This site on a Nudix hydrolase domain-containing protein from Lactobacillales asks a binder to handle several kinds of chemistry at once. It is mostly loops, where aromatic rings sit among charged side chains and backbone groups, with an acidic stretch of helix at one side. A 70-residue minibinder meets it with two helices. All structures and binding effects here are computed, not measured.

Target sequence: METYHRAFGVYGIIGDEHALVVTKKFGGPYTNRYDLPGGSLADSEPLLAAIRREIQEETGLIPTELTQLGITSFRYPWQFKQWRMNQHLAVFYRVTRTTGQLAEHVANFDGQDSHGASRVPLHTLTEANASPLVLKAKAVLLSGRFDPSDQTYPDWTVLDHLVY

Starting binder: NLAEARMRKLGREFEEYVKHQISVFEFKAKKTNSGKEIKKLYKTALKKIKKEKKLYKKFLKQIIEEGKKQ

Co-folded model of the target and the binder:
Amino acid sequence: METYHRAFGVYGIIGDEHALVVTKKFGGPYTNRYDLPGGSLADSEPLLAAIRREIQEETGLIPTELTQLGITSFRYPWQFKQWRMNQHLAVFYRVTRTTGQLAEHVANFDGQDSHGASRVPLHTLTEANASPLVLKAKAVLLSGRFDPSDQTYPDWTVLDHLVY
Amino acid sequence: NLAEARMRKLGREFEEYVKHQISVFEFKAKKTNSGKEIKKLYKTALKKIKKEKKLYKKFLKQIIEEGKKQ
């Protein structure tokens, strides 16, 4: 029986029915995909502190109103150290108010090679270019509801080229 | 400082990618006794790591340059 690598993080949904704030993932199972702003906790860090810190660090935005929607997990094959399977537990926050300006990087106009956060139209986000977290967030923005059901992928591809 | 936090996160993500590629190599190499096949698997892992390292260096320079403008 395979044991799962277990990852845990807090993530923010910043956007509306038209667009979502996303990051560009460089490592882990979502390498080279769009992902949500967020991440793991620092040692002893409370959840609200973690989500505020991660959003500010990754986007430059300062969340002023947010609500915890729930927790779910995503399970899929991913080889890392001794593990062949990954379970990513994610707490989702709906961020309804922010201050500050999104720290977008616009120095490189070929678009796919820029690191940083950006606001991306929902219709452009698909399984081909985004993490399961982004797709969950898209569903929340379109439906107004958070579905806490686990999602299992029998196959998973870590991308070796940029799709964003 | 935002630039420092972003650089640390990028570094951790690159290390995670390297560890993933090493694990992929190790799990596949255990399934064969062919030295020729093991060498091919090793070269594949190195090629992927080198490609990602180029992106890592590019993004690191980008973050450093943005930090200087602040």
């Amino acid at each position: 029986m395979e044991t799962y690598h277990r990852a845990f993080g807090v993530y923010g949904i910043i956007g509306d029915e038209h667009a979502l704030v996303v990051t560009k993932k460089f490592g882990g199972p979502y390498t080279n995909r769009y992902d949500l702003p967020g991440g793991s906790l620092a040692d002893s860090e409370p959840l609200l502190a973690a989500i505020r810190r991660e959003i500010q660090e990754e986007t430059g935005l300062i969340p002023t109103e947010l609500t915890q929607l729930g927790i779910t997990s995503f399970r899929y094959p991913w080889q890392f150290k001794q593990w062949r399977m990954n379970q990513h537990l994610a707490v989702f926050y709906r961020v309804t108010r922010t201050t500050g300006q999104l720290a977008e990087h616009v120095a490189n106009f070929d678009g796919q090679d820029s690191h940083g956060a950006s606001r991306v139209p929902l219709h452009t986000l698909t399984e081909a270019n985004a993490s399961p977290l982004v797709l969950k967030a898209k569903a929340v923005l379109l439906s107004g509801r958070f579905d806490p059901s686990d999602q299992t992928y029998p196959d998973w591809t870590v991308l070796d080229h940029l799709v964003y | 400082n935002l630039a420092e936090a972003r650089m640390r996160k990028l570094g951790r993500e690159f290390e995670e990618y390297v560890k993933h590629q090493i694990s992929v190599f190790e799990f596949k190499a255990k399934k064969t006794n062919s030295g020729k096949e093991i060498k091919k698997l090793y070269k594949t892992a190195l090629k992927k790591i080198k490609k990602e390292k180029k992106l890592y260096k590019k993004f690191l320079k980008q973050i450093i340059e943005e930090g200087k403008k602040q």

Mutations are always in the binder, and each design is built on the running best, initially this sequence.

## Design 1: Along helix 1

K9->Y + Y17->S + H20->F + F27->Y replaces a lysine salt-bridged to target E54 and E58, along with residues touching target T31, W78 and R84, respectively. The set appears to impair predicted binding severely. No reliable pose emerges. Losing the charge pairing is a plausible cause, but no mutation is isolated.

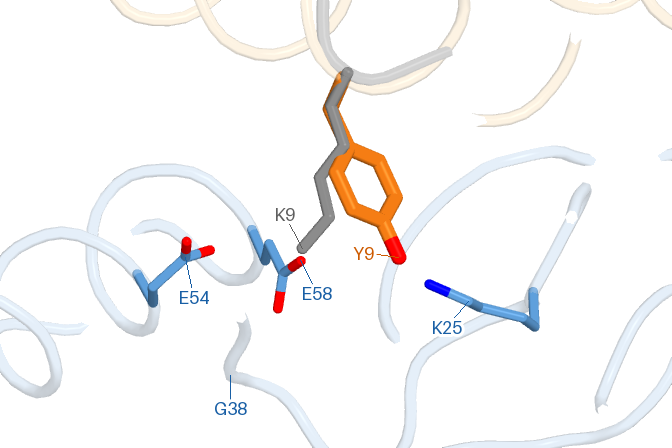
K9->Y laid onto the earlier pose, with the old side chain gray, the new one orange, and target K25, G38, E54 and E58 blue. The close-ups each come from a single predicted structure, whose polar contacts are dashed; the text counts only contacts that most of the models share.

## Design 2: Positions 5, 9 and 20

Binder A5 rests on target E57, K9 pairs with the neighboring glutamates, and H20 hydrogen-bonds to target W78 and the Q79 backbone. As for A5->D + K9->N + H20->F, the binder ends up binding far worse in the model. Its placement is uncertain, but adding an acid while removing a base probably suits the acidic helix poorly.

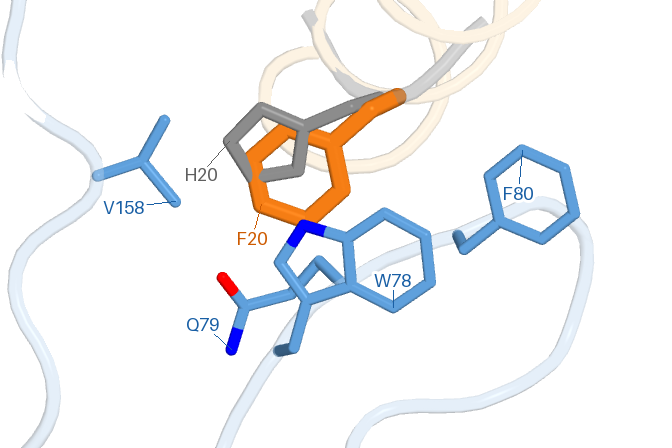
H20->F laid onto the earlier pose, beside target W78, Q79, F80 and V158.

## Design 3: Alanine at 58

K58->A trims a helix 2 lysine that forms a salt bridge with target D113. It is expected to leave the complex about as stable as before, and is not kept. Alanine makes no lasting contact, so the bridge seems to contribute little, as is common when water competes for the charges.

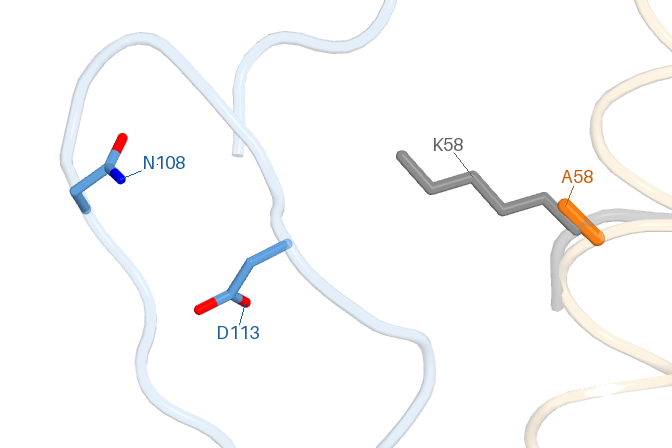
K58->A near target N108 and D113.

## Design 4: Glutamate at 55

L55->E changes a helix 2 leucine lying against target F26 and L162. Per the model, it probably impairs recognition. The glutamate retains target F26 and pairs with K24, but loses L162 and sits near D113. Repulsion and lost nonpolar packing may outweigh the new salt bridge.

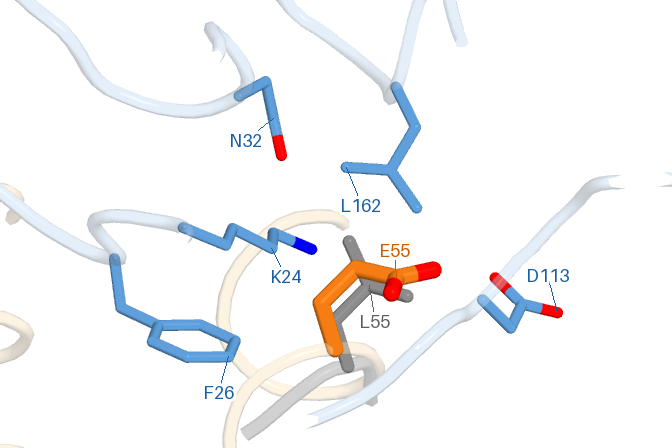
L55->E among target K24, F26, D113 and L162.

## Design 5: Across both helices

In E13->D + K51->R + K58->T + F59->M, the original glutamate engages target K25 and the F26 backbone, the lysines reach target D160 and D113, and the phenylalanine spans target F26 and the H115 loop. The combination appears to weaken predicted binding greatly. It has no dependable pose. Aspartate may be too short, or the lost ring may matter.

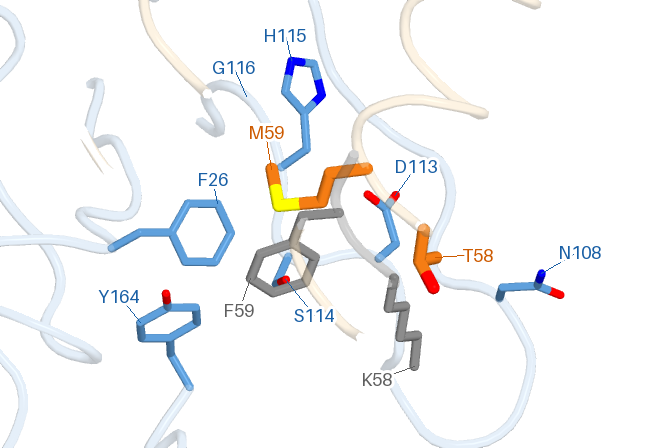
F59->M + K58->T, with target F26, D113, S114 and H115.

## Design 6: Tyrosine at 31

Binder K31, on helix 1, has no persistent contact with the target. With K31->Y, the binder ends up binding far worse in the prediction. The model cannot place it reliably, and the contacts do not explain why.

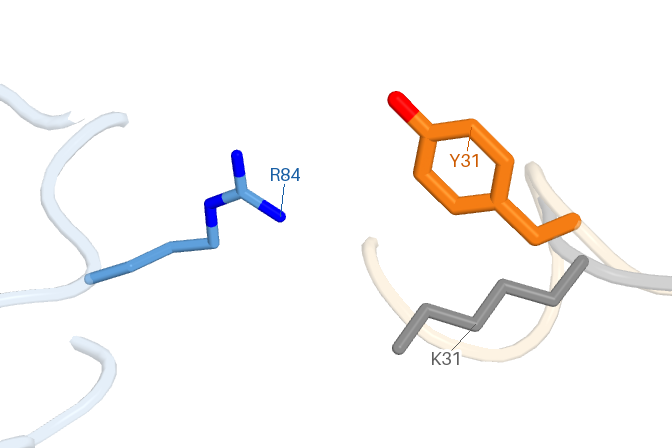
K31->Y, shown with target R84.

## Design 7: Positions 10, 55 and 66

L10->V + L55->R + E66->K replaces leucines touching target F26 and a glutamate hydrogen-bonded to target H105. Note that this is expected to strengthen the complex, so it becomes the running best.

Binder V10 still meets target F26, while K66 only grazes target H105. Binder R55 lies along target F26 and L162 and hydrogen-bonds to N32, Y164 and the K25 backbone. Arginine plausibly supplies leucine-like packing with its stem and polar bonds with its tip, though its share of the gain is not isolated.

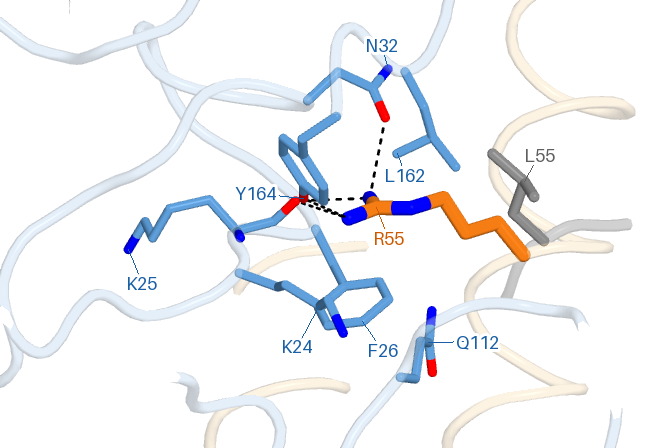
L55->R among target K25, F26, N32, L162 and Y164.

## Design 8: Tyrosines and glutamines

R6->Y + K19->Y + F27->Q + K66->Q alters residues touching, in turn, target E57, F80 and K81, R84, and marginally H105. Per the model, recognition probably stays about the same, and the running best stands. The tyrosines meet target E58, F80 and K81, binder Q27 meets target Q79 and R84, and binder Q66 is free. These positions seem tolerant, although opposing effects could cancel.

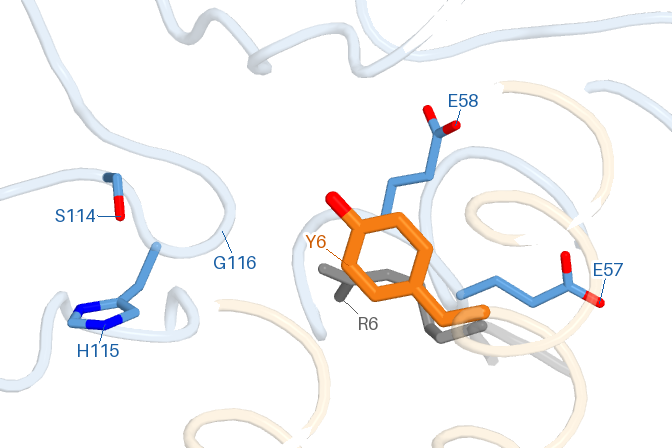
R6->Y near target E57, E58 and H115.

## Design 9: Positions 13, 16 and 58

E13->Y + E16->K + K58->L replaces the glutamate paired with target K25, another bonded to the target G28 backbone, and a lysine now paired with target D110. It appears to impair modelled binding badly. No convincing pose remains. Removing both acids may be costly beside a lysine-bearing target segment.

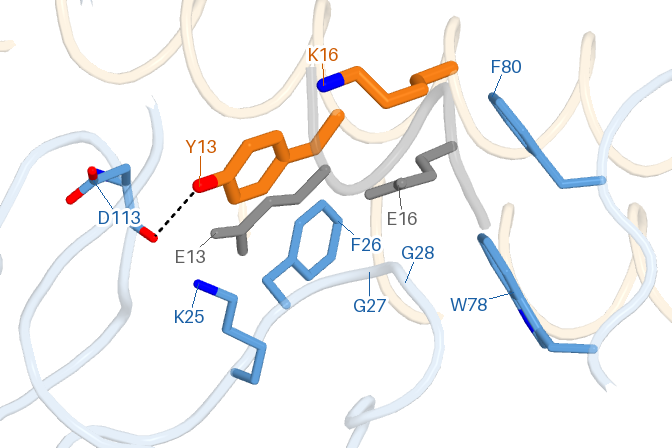
E13->Y + E16->K, with target K25, F26, G28, W78 and F80.

## Design 10: Phenylalanine at 13

E13->F changes only the glutamate that holds target K25 and the F26 backbone. The binder ends up with far worse predicted binding. It cannot be placed with confidence, but here the loss belongs to one mutation. A bulky ring offers neither the charge nor the hydrogen bond, which likely explains it.

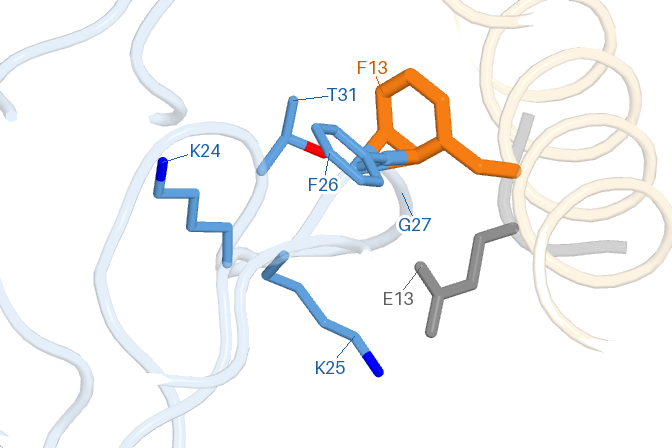
E13->F beside target K25, F26 and G27.

## Design 11: Positions 2, 24, 48 and 66

L2->S + V24->H + K48->R + K66->Q changes residues that meet, in order, target Q56 and E57, Q79, D160, and faintly H105. This is expected to weaken the complex greatly. There is no trustworthy pose to inspect. Since K66->Q is tolerated in design 8, suspicion falls on the other mutations.

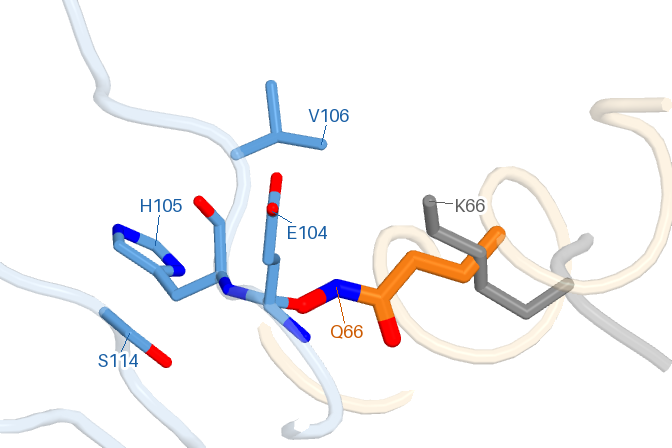
K66->Q near target E104, H105 and V106.

## Design 12: Facing the F80 loop

E16->Q + K19->Y + S23->M + K66->N changes helix 1 residues resting on target F80, plus the lysine skimming target H105. Per the model, it probably impairs recognition severely. Some packing survives, but binder positions 16 and 23 lose their hydrogen bonds to the target G28 and K81 backbones, and binder H20 loses its bond to target W78. Packing alone may be insufficient on these loops.

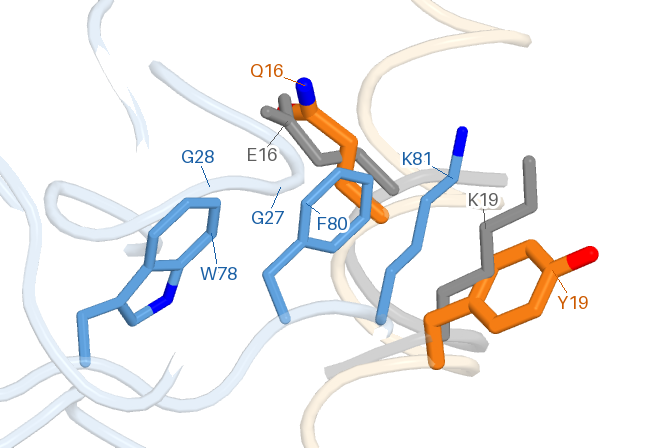
E16->Q + K19->Y, with target G28, W78, F80 and K81.

## Design 13: Positions 2, 9 and 20

L2->M + K9->N + H20->L replaces the leucine and lysine on the target's acidic helix and the histidine bonded to target W78 and Q79. Computed binding appears to fall sharply. The pose is unresolved. Asparagine lacks lysine's charge and a leucine side chain cannot hydrogen-bond, so either could be responsible.

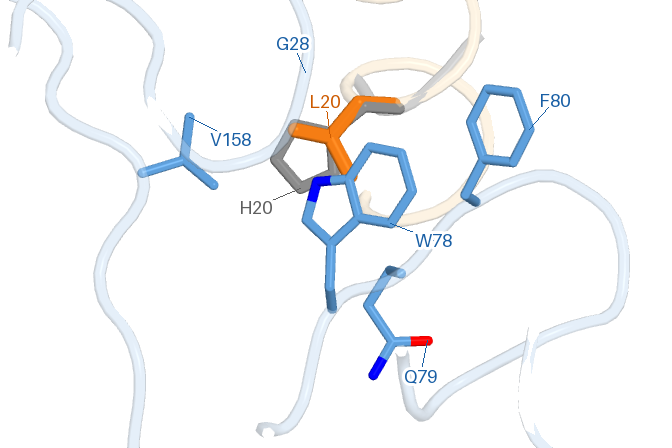
H20->L laid onto the earlier pose, near target W78, Q79, F80 and V158.

## Design 14: Positions 9, 10 and 59

Binder K9 engages target E54, E58 and the G38 backbone, V10 touches target F26, and F59 covers target F26, H115 and G116. As for K9->I + V10->M + F59->V, predicted binding ends up far worse. Isoleucine merely rests on target E58, methionine keeps target F26, and valine no longer reaches target H115 or G116. Both the lost polar bonds and the smaller side chain at 59 probably contribute.

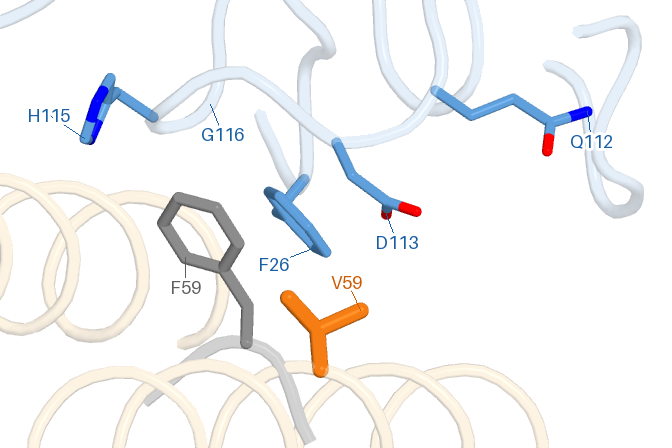
F59->V, with target F26, H115 and G116.

## Design 15: Positions 6, 13 and 23

R6->Y + E13->N + S23->T replaces an arginine against target E57, the glutamate paired with target K25, and a serine bonded to the target K81 backbone. The complex is expected to be much weaker. No clear pose results. Given designs 8 and 10, losing the glutamate is the leading suspect, though threonine's branch could also interfere.

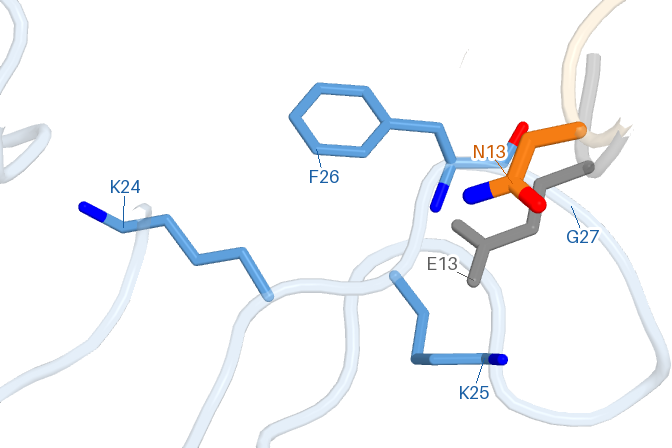
E13->N laid onto the earlier pose, beside target K24, K25, F26 and G27.

## Design 16: Arginine at 52

E52->R reverses the charge of a helix 2 residue that simply leans on target F26. Per the model, it probably enhances recognition, and it becomes the running best. Arginine keeps that packing and adds hydrogen bonds to target N32 and the F26 backbone, while binder K48 gains a salt bridge with target D160. These likely outweigh the backbone bonds that binder K51 and R55 give up.

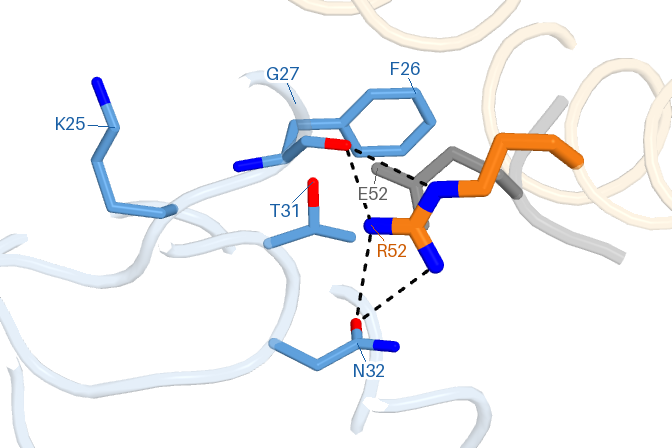
E52->R among target K25, F26, T31 and N32.

## Design 17: Leucines and acids

V10->L + K19->E + R55->L + K69->D changes a valine and an arginine that now touch only target F26, a lysine against target F80 and K81, and a lysine with no steady partner. The set appears to improve predicted binding and is carried forward.

Both leucines meet target F26, with binder L10 also reaching target H115 and binder L55 reaching target L162. Binder E19 keeps its packing without placing a like charge beside target K81. Perhaps leucine suffices at 55 once binder R52 bonds to target N32, but the contributions cannot be separated.

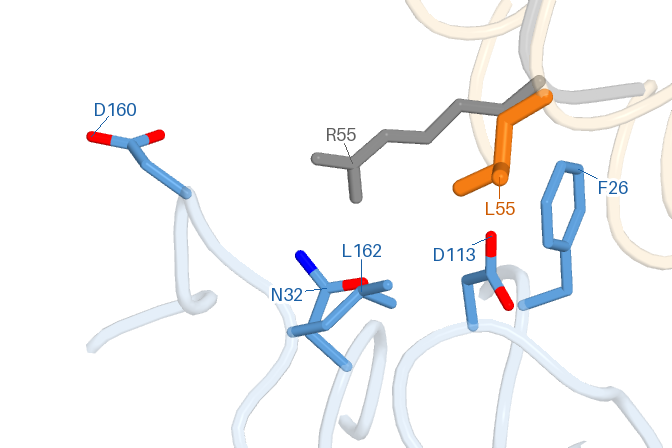
R55->L, with target F26, N32 and L162.

## What this target wants

Design 17 is the overall best, predicted to bind far better than the start and with a confidently modelled interface. With both leucines restored, its net change is K19->E + E52->R + E66->K + K69->D.

Final binder: NLAEARMRKLGREFEEYVEHQISVFEFKAKKTNSGKEIKKLYKTALKKIKKRKKLYKKFLKQIIEKGKDQ

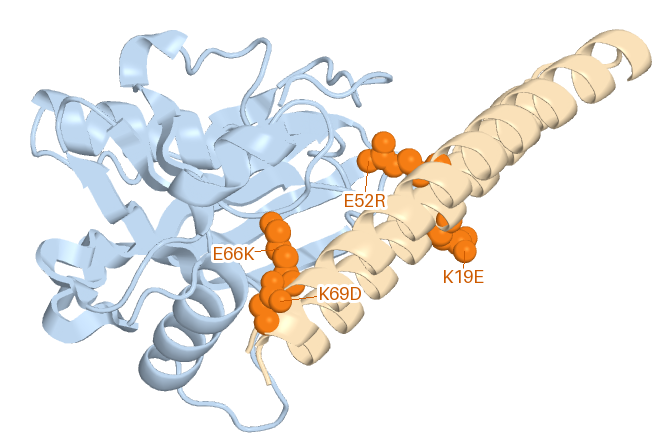
The whole final complex, target pale blue and binder pale orange, with side chains that differ from the start as orange spheres.

The predictions favor a nonpolar collar around target F26, formed by binder L10, F14, L55, Y56 and F59, together with long polar side chains that reach the target backbone. Single mutations give the clearest support to glutamate at 13, facing target K25 and F26, and arginine at 52, facing target F26 and N32.

Combined mutations suggest, less firmly, keeping lysine at 9 for the acidic helix, an aromatic ring at 59, and binder E16, H20 and S23 along the target's W78 to K81 loop. Glutamate at 19 avoids a like charge beside target K81, and position 55 accommodates leucine or arginine depending on its neighbors.

The predictions disfavor an acid at 55, a ring at 13, stripping the polar bonds from 9 and 20, and, for reasons unexplained, tyrosine at 31. The salt bridge at 58 looks dispensable, whereas the best-supported charged residues both pack against the target and hydrogen-bond to its backbone.